Interviewer: What is the target?

Designer: It is an IS200 family transposase from the Bacteroidota/Chlorobiota group, possibly just one domain of the protein. The binder is a nanobody of 116 residues.

Interviewer: Here is the target sequence: MPQSLSKVYVHITYSTKDHYPFLDSQIRPRIFEYLGGICKGLESYPIKIGGHIDHVHVLCLLSRKVSQMKLVEELKKQSLNGRKRLSPNIQNFPGKEDMVFFQ

And here is the starting nanobody: QVQLVESGGGLVQPRGSLRLSCAASGFTSSGAAMSWYRQAPGKEREMVSTIVDDFGFINYSDSVKGRFTISRDNAKNTVYLHMNSLKPEDTAVYYCNAFLYPGDPWGQGTQVTVSS

Structure prediction before any mutation:
């Protein structure tokens, strides 16, 4: 039986553009649950996801099939999508839909 | 109390089909990322399929793409894995999993055996 001896753990941190307080306390745990699912869908097992109002920390076991760049890009994209889908009130932020990028 | 219960495993012939079910209780599964994992004897547990978003983010491991389909029935709080064109290499215990912050509940697993 082949045995995997190589495990790559990554700690990814990214913030909102201009530290905009996009991740309010009410939706933050739901966003973290969503991002954990994204990690799992990219075959990268989430160990811990956290952060605050303007940033995210992800510690995960990186898939041998997925680059760090692909994982980071998807996490940033899905942070925005998750925020929009988990809270209908995001539509009440005039001019914010294209401003919120995670860096 | 959060619980995941898998069912639908069994013995099937190659090229056969099975549908696995994962009944969730103690939380609303439509709001959670739900995954199927499997573990064959002597191997590490591996992701099979994950449904994060009913509209856009569903993914499959390369080994099952085109043969397996994940879906959910929100009225029954249940997630399914539709397995077609089964191969002996698909023999494993299949686990349902949810990512709940801060929890990460797992089911007890259901055995799928594809005879040669």
């Amino acid at each position: 039986m082949p045995q995997s001896l190589s495990k790559v753990y990554v700690h990814i941190t990214y913030s909102t553009k201009d530290h905009y307080p996009f991740l309010d306390s009410q939706i933050r745990p739901r966003i973290f649950e969503y991002l954990g699912g994204i990690c799992k869908g990219l075959e990268s097992y989430p160990i811990k996801i956290g952060g605050h109002i303007d940033h995210v920390h992800v510690l995960c076991l990186l898939s041998r099939k997925v680059s760090q760049m692909k994982l980071v890009e998807e996490l940033k994209k899905q942070s925005l999508n998750g925020r929009k889908r988990l809270s209908p009130n995001i539509q009440n932020f005039p001019g914010k839909e294209d401003m919120v990028f995670f860096q | 109390q959060v619980q995941l219960v898998e069912s639908g495993g069994g013995l099937v012939q190659p090229r056969g089909s099975l549908r696995l079910s994962c009944a969730a209780s103690g939380f609303t599964s439509s709001g959670a990322a739900m995954s199927w994992y499997r573990q064959a004897p002597g191997k590490e547990r591996e992701m099979v399929s994950t449904i994060v978003d009913d509209f856009g983010f569903i993914n499959y491991s390369d080994s099952v793409k085109g043969r397996f389909t994940i879906s959910r029935d929100n009225a029954k709080n249940t997630v399914y894995l539709h397995m077609n064109s089964l191969k002996p290499e698909d023999t494993a215990v299949y686990y349902c999993n949810a990512f709940l912050y801060p929890g990460d509940p797992w089911g007890q697993g259901t055995q799928v055996t594809v005879s040669s």

Where is the site?

Designer: It centres on the target's helical stretch from Pro29 to Leu42, flanked by strand residues including Tyr45, Pro46 and Ile49, and by helical residues from Glu74 to Arg85. Numbering is sequential along each chain, with no antibody scheme. Every structure here, and every gain, loss or neutral effect, is a computational estimate, not a measurement. Each mutant is compared with the reference, meaning the best design so far.

Interviewer: Does leucine in place of Phe99, in the nanobody's CDR3, hurt binding?

Designer: Yes, predicted binding suffers badly. Phe99 lies against the target's Glu33, Gly36, Lys40, Pro46 and Ile49, whereas the mutant cannot be placed reliably. Glycine leaves an open patch on a helix, and leucine probably cannot cover it as a flat ring does.

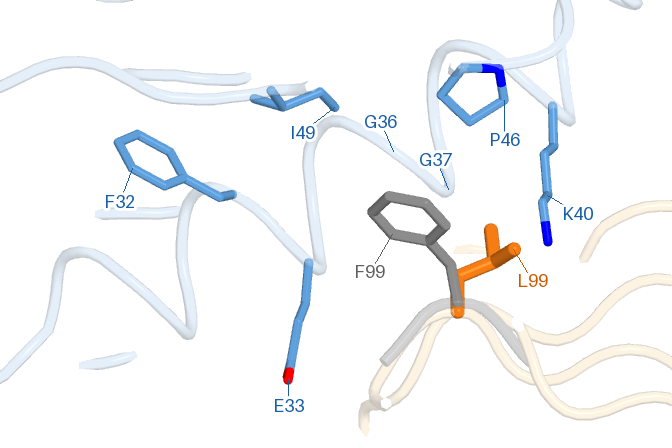
Leucine in place of Phe99, overlaid on the earlier pose near Gly36, Lys40 and Ile49, with the old side chain gray, the new one orange and target residues blue. Each close-up shows one of several predicted models, with close polar atoms joined by dashes; some don't hold up in repeat predictions, and the text doesn't count them.

Interviewer: Does isoleucine in place of Phe99 bring stronger binding than the reference has?

Designer: No, modelled binding weakens sharply, and no dependable pose emerges. Isoleucine is hydrophobic too, but it branches near the backbone and lacks the ring's reach. Greasiness alone seems insufficient here.

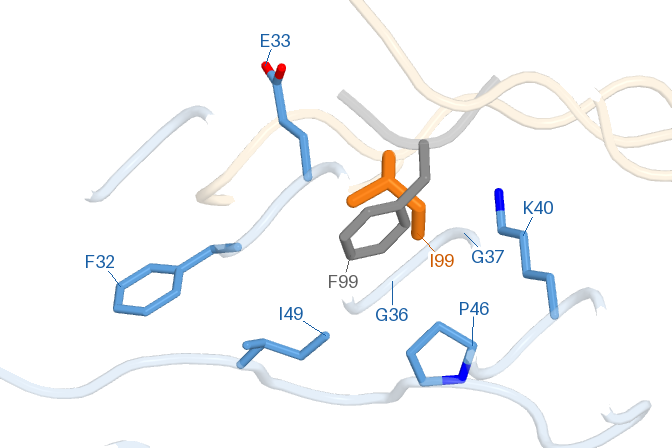
Isoleucine in place of Phe99, with the target's Glu33, Gly36, Pro46 and Ile49.

Interviewer: Claim: the mutant with glutamate in place of Asp104, also in CDR3, is a better binder. Agree or disagree?

Designer: Disagree; it is predicted to be about equal. Aspartate forms a salt bridge with the target's Lys40 and a hydrogen bond with Tyr45. Glutamate keeps both and also rests against Tyr45, so its extra length fits without a clear benefit. Asp104 stays.

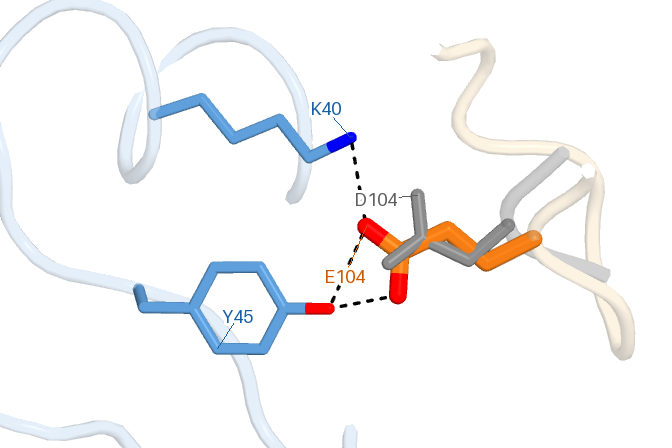
Glutamate in place of Asp104, beside the target's Lys40 and Tyr45.

Interviewer: Does proline in place of Val52, in CDR2, do anything to binding?

Designer: Yes, it greatly weakens predicted binding. Valine sits against the target's Tyr34, Gly37 and Ile38, while the mutant has no trustworthy placement. Proline removes a backbone hydrogen bond donor and restricts the chain, which may distort this part of CDR2.

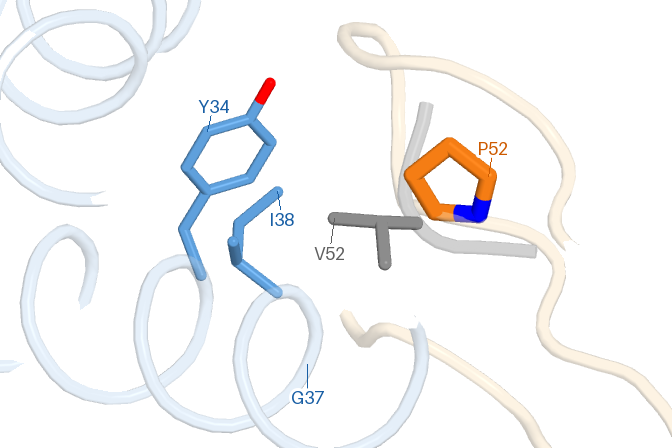
Proline in place of Val52, overlaid on the earlier pose near the target's Tyr34, Gly37 and Ile38.

Interviewer: Does lysine in place of Phe99 weaken or strengthen the nanobody's grip?

Designer: It weakens the computed grip severely, leaving the pose uncertain. Lysine might seem a partner for the target's Glu33, but it would also bring positive charge near Lys40. As with leucine and isoleucine, the missing ring is the likeliest problem.

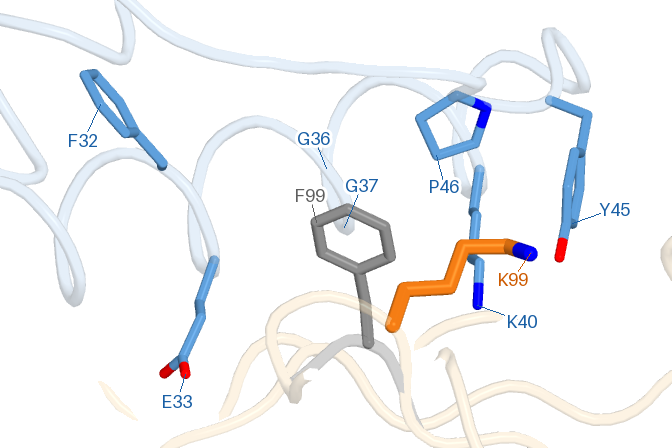
Lysine in place of Phe99, overlaid on the earlier pose near the target's Glu33, Gly36 and Lys40.

Interviewer: Is isoleucine in place of Thr50, in CDR2, harmful or helpful to the complex?

Designer: Very harmful, by prediction. Threonine lies against the target's Gly41, and with isoleucine the complex is no longer modelled with confidence. A glycine lets its partner come close to the helix backbone, so there may be no room for a larger group. Losing the hydroxyl could matter too.

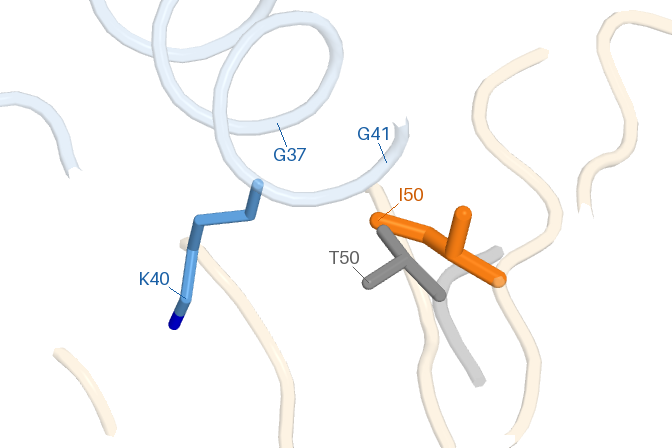
Isoleucine in place of Thr50, with the target's Gly37, Lys40 and Gly41.

Interviewer: Does valine in place of Leu100, in CDR3, hurt binding?

Designer: Yes, it is expected to hurt, though less than the losses so far. Leucine only grazes the target's Glu33, and the mutant gives no reliable pose, so contacts don't explain this. Perhaps valine alters the loop's shape next to Phe99.

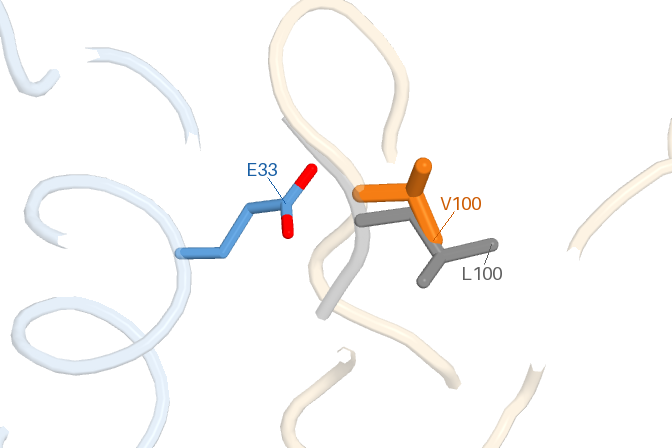
Valine in place of Leu100, near the target's Glu33.

Interviewer: Does tyrosine in place of Ser35, in CDR1, give stronger binding?

Designer: No; predicted binding matches the reference. Serine hardly reaches the target's Lys40, whereas tyrosine leans on Lys40 and Gly41 and hydrogen bonds to the backbone of Gly37. Elsewhere, some contacts form while others go, including the salt bridge from the nanobody's Asp53 to the target's Arg85. The gains and losses may cancel, and Ser35 stays.

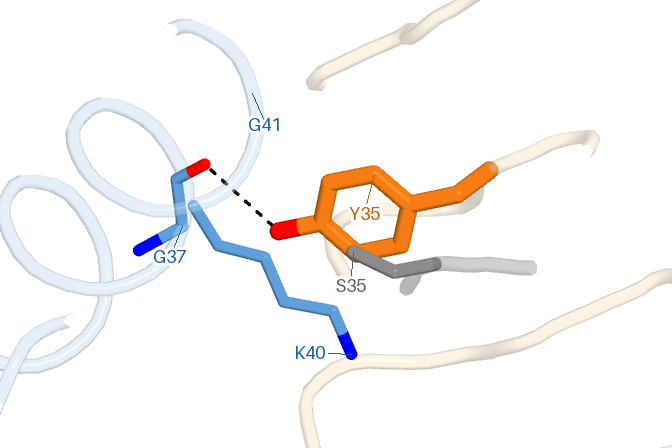
Tyrosine in place of Ser35, with the target's Gly37, Lys40 and Gly41.

Interviewer: Claim: serine in place of Asp104 makes a better binder. Agree or disagree?

Designer: Disagree; it is predicted to bind far worse, with no settled pose. Serine is short and uncharged, so it cannot form the salt bridge to the target's Lys40 and may not reach Tyr45. Since glutamate is tolerated, the acidic group appears to be what counts.

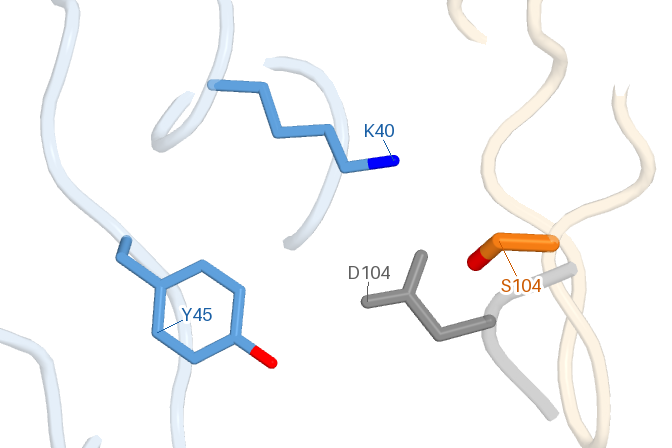
Serine in place of Asp104, with the target's Lys40 and Tyr45.

Interviewer: Does alanine in place of Gly56, in CDR2, affect binding at all?

Designer: Not really, it is computed to be neutral. Glycine brushes the target's Arg85, alanine brushes Tyr34 instead, and the nanobody's neighbouring Phe55 comes to rest on Arg85. This looks like a peripheral position that accepts a methyl group. Gly56 stays.

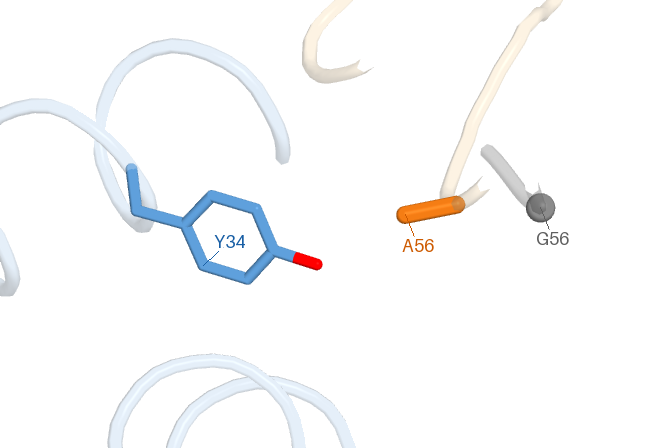
Alanine in place of Gly56, near the target's Tyr34.

Interviewer: Does glycine in place of Phe99 weaken or strengthen the grip?

Designer: It weakens the predicted grip drastically, and the nanobody finds no convincing position. With no side chain, nothing at this position spans the target's surface from Gly36 to Ile49, and the loop probably loosens as well. The starting design is still the reference.

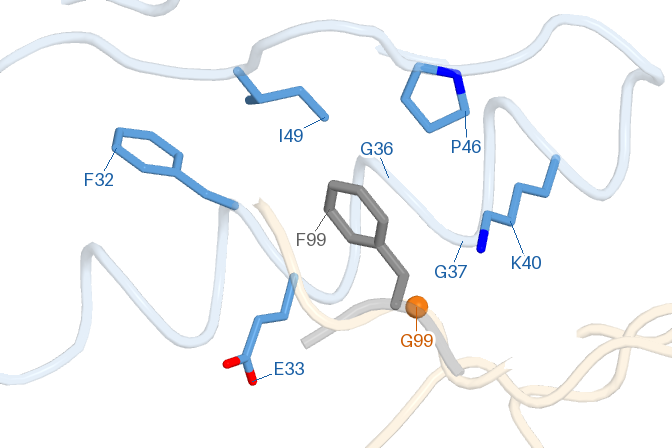
Glycine in place of Phe99, overlaid on the earlier pose near the target's Gly36, Pro46 and Ile49.

Interviewer: Is proline in place of Gly31, in CDR1, harmful or helpful?

Designer: Helpful, according to the prediction, and this mutant becomes the reference. Either residue only skims the target's Arg30, but the neighbours change. The nanobody's Ser30 gains a backbone hydrogen bond to Arg30, and its Ala32 settles against the target's Arg30 and Glu33. Proline plausibly holds the loop in a shape that suits the helix.

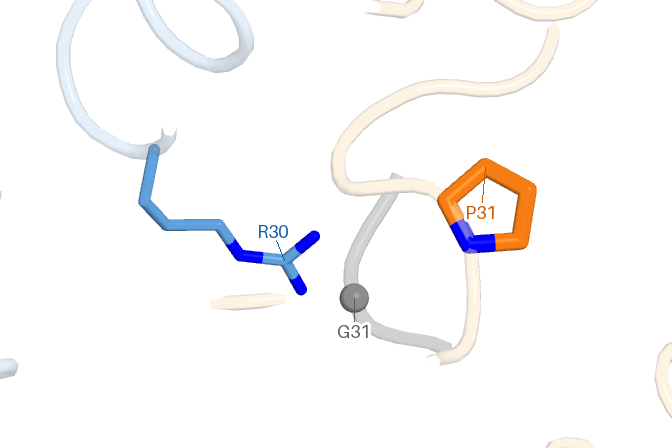
Proline in place of Gly31, with the old binder overlaid on the new pose beside the target's Arg30.

Interviewer: With Pro31 kept, does tryptophan in place of Phe57, in CDR2, hurt binding?

Designer: No, it is predicted to help, and it joins the reference. In the Pro31 design, phenylalanine touches the target's Ile38 and Gly41. Tryptophan keeps those, extends to Leu42, Glu74 and Gln78, and hydrogen bonds to Glu74. A larger ring with an NH donor seems to suit this hydrophobic patch with a polar rim, even though the nanobody's Trp106 loses contact with the target's Tyr45.

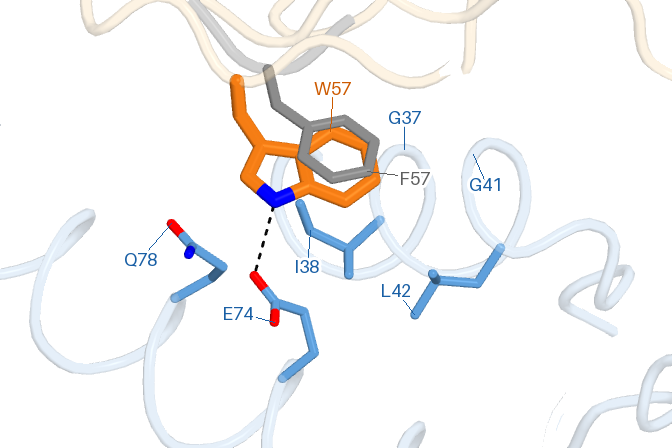
Tryptophan in place of Phe57, among the target's Ile38, Gly41, Leu42, Glu74 and Gln78.

Interviewer: Does tyrosine in place of Phe55, in CDR2, bring stronger binding than this reference has?

Designer: No, modelled binding weakens. Phenylalanine rests on the target's Tyr34 and Arg85, and tyrosine adds Gln78, Asn81 and Gly82, so the wider contact doesn't explain the loss. The hydroxyl gains no hydrogen bond, and may be crowded or cut off from water without compensation.

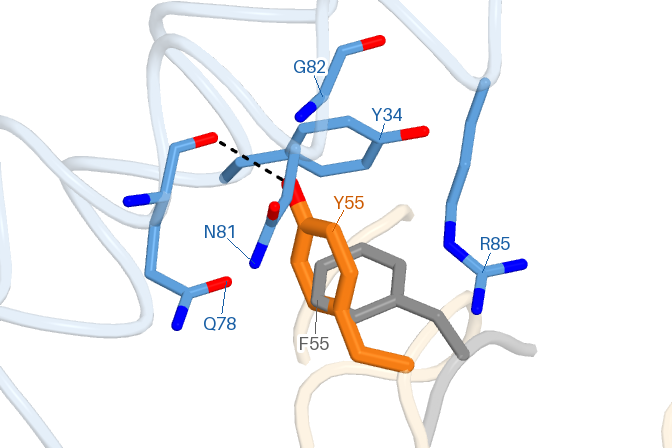
Tyrosine in place of Phe55, with the target's Tyr34, Gln78, Asn81, Gly82 and Arg85.

Interviewer: Claim: leucine in place of Phe55 makes a better binder. Agree or disagree?

Designer: Agree, it is predicted to bind better, and it is carried forward. Leucine keeps the contact with the target's Tyr34, gives up Arg85, and reaches Gln78 and Asn81. Tyrosine reaches those two as well, so the advantage more likely comes from a compact, nonpolar shape fitting between the helices.

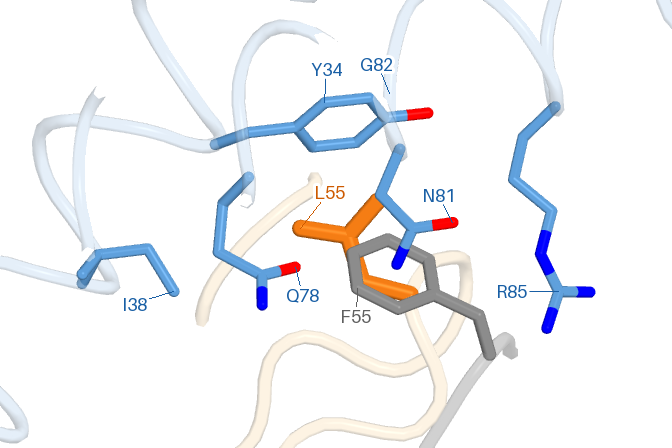
Leucine in place of Phe55, with the target's Tyr34, Gln78, Asn81 and Arg85.

Interviewer: Does isoleucine in place of Ala32, in CDR1, do anything to binding?

Designer: Yes, it weakens computed binding, so alanine stays. Both touch the target's Arg30, Glu33 and Tyr34, and isoleucine adds Leu86. But the nanobody's Asp54 loses its salt bridge to Arg30 and its hydrogen bond and packing with Tyr34. Its Asp53 picks up Tyr34 and a salt bridge to Arg85, apparently too little in exchange. The added bulk may displace a better polar arrangement.

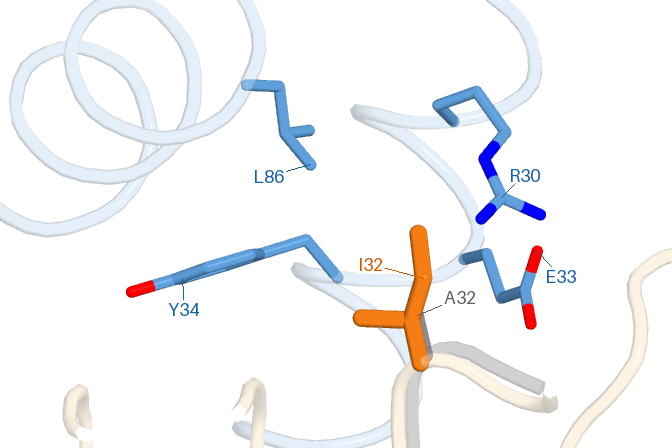
Isoleucine in place of Ala32, with the target's Arg30, Glu33, Tyr34 and Leu86.

Interviewer: Which design is best overall?

Designer: The one with three substitutions: proline in place of Gly31, leucine in place of Phe55 and tryptophan in place of Phe57. It is predicted to bind far better than the start, with a confidently modelled interface.

Its sequence is: QVQLVESGGGLVQPRGSLRLSCAASGFTSSPAAMSWYRQAPGKEREMVSTIVDDLGWINYSDSVKGRFTISRDNAKNTVYLHMNSLKPEDTAVYYCNAFLYPGDPWGQGTQVTVSS

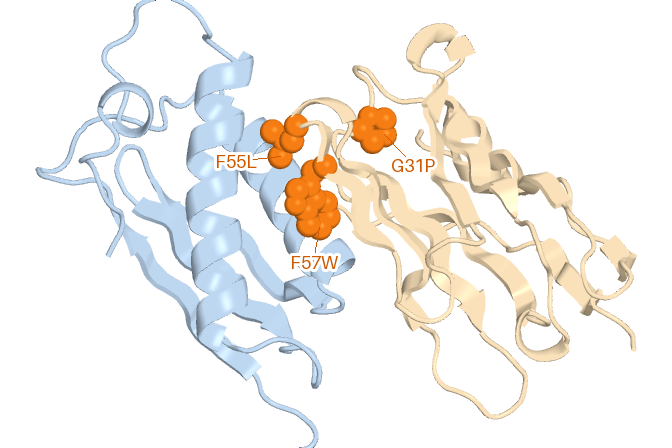
The whole final complex, with the target pale blue, the binder pale orange and the side chains that differ from the start as orange spheres.

Interviewer: What does this target want from a binder?

Designer: The predictions favor close coverage of the helix bearing Gly36, Gly37 and Gly41. On the nanobody, that means phenylalanine at 99, an acid at 104 facing the target's Lys40 and Tyr45, and the modest Thr50 and Val52 against the helix. They favor tryptophan at 57 to reach the target's Glu74, and compact leucine at 55 beside its Tyr34. Near the target's Arg30, they favor proline at 31 and a small residue at 32, with the nanobody's Asp54 keeping its salt bridge.

They argue against losing the ring at 99 or the charge at 104, and against isoleucine at 32 or 50, proline at 52, tyrosine at 55 and valine at 100. Extra contacts alone do not ensure better predicted binding, particularly when they come at the cost of existing ones.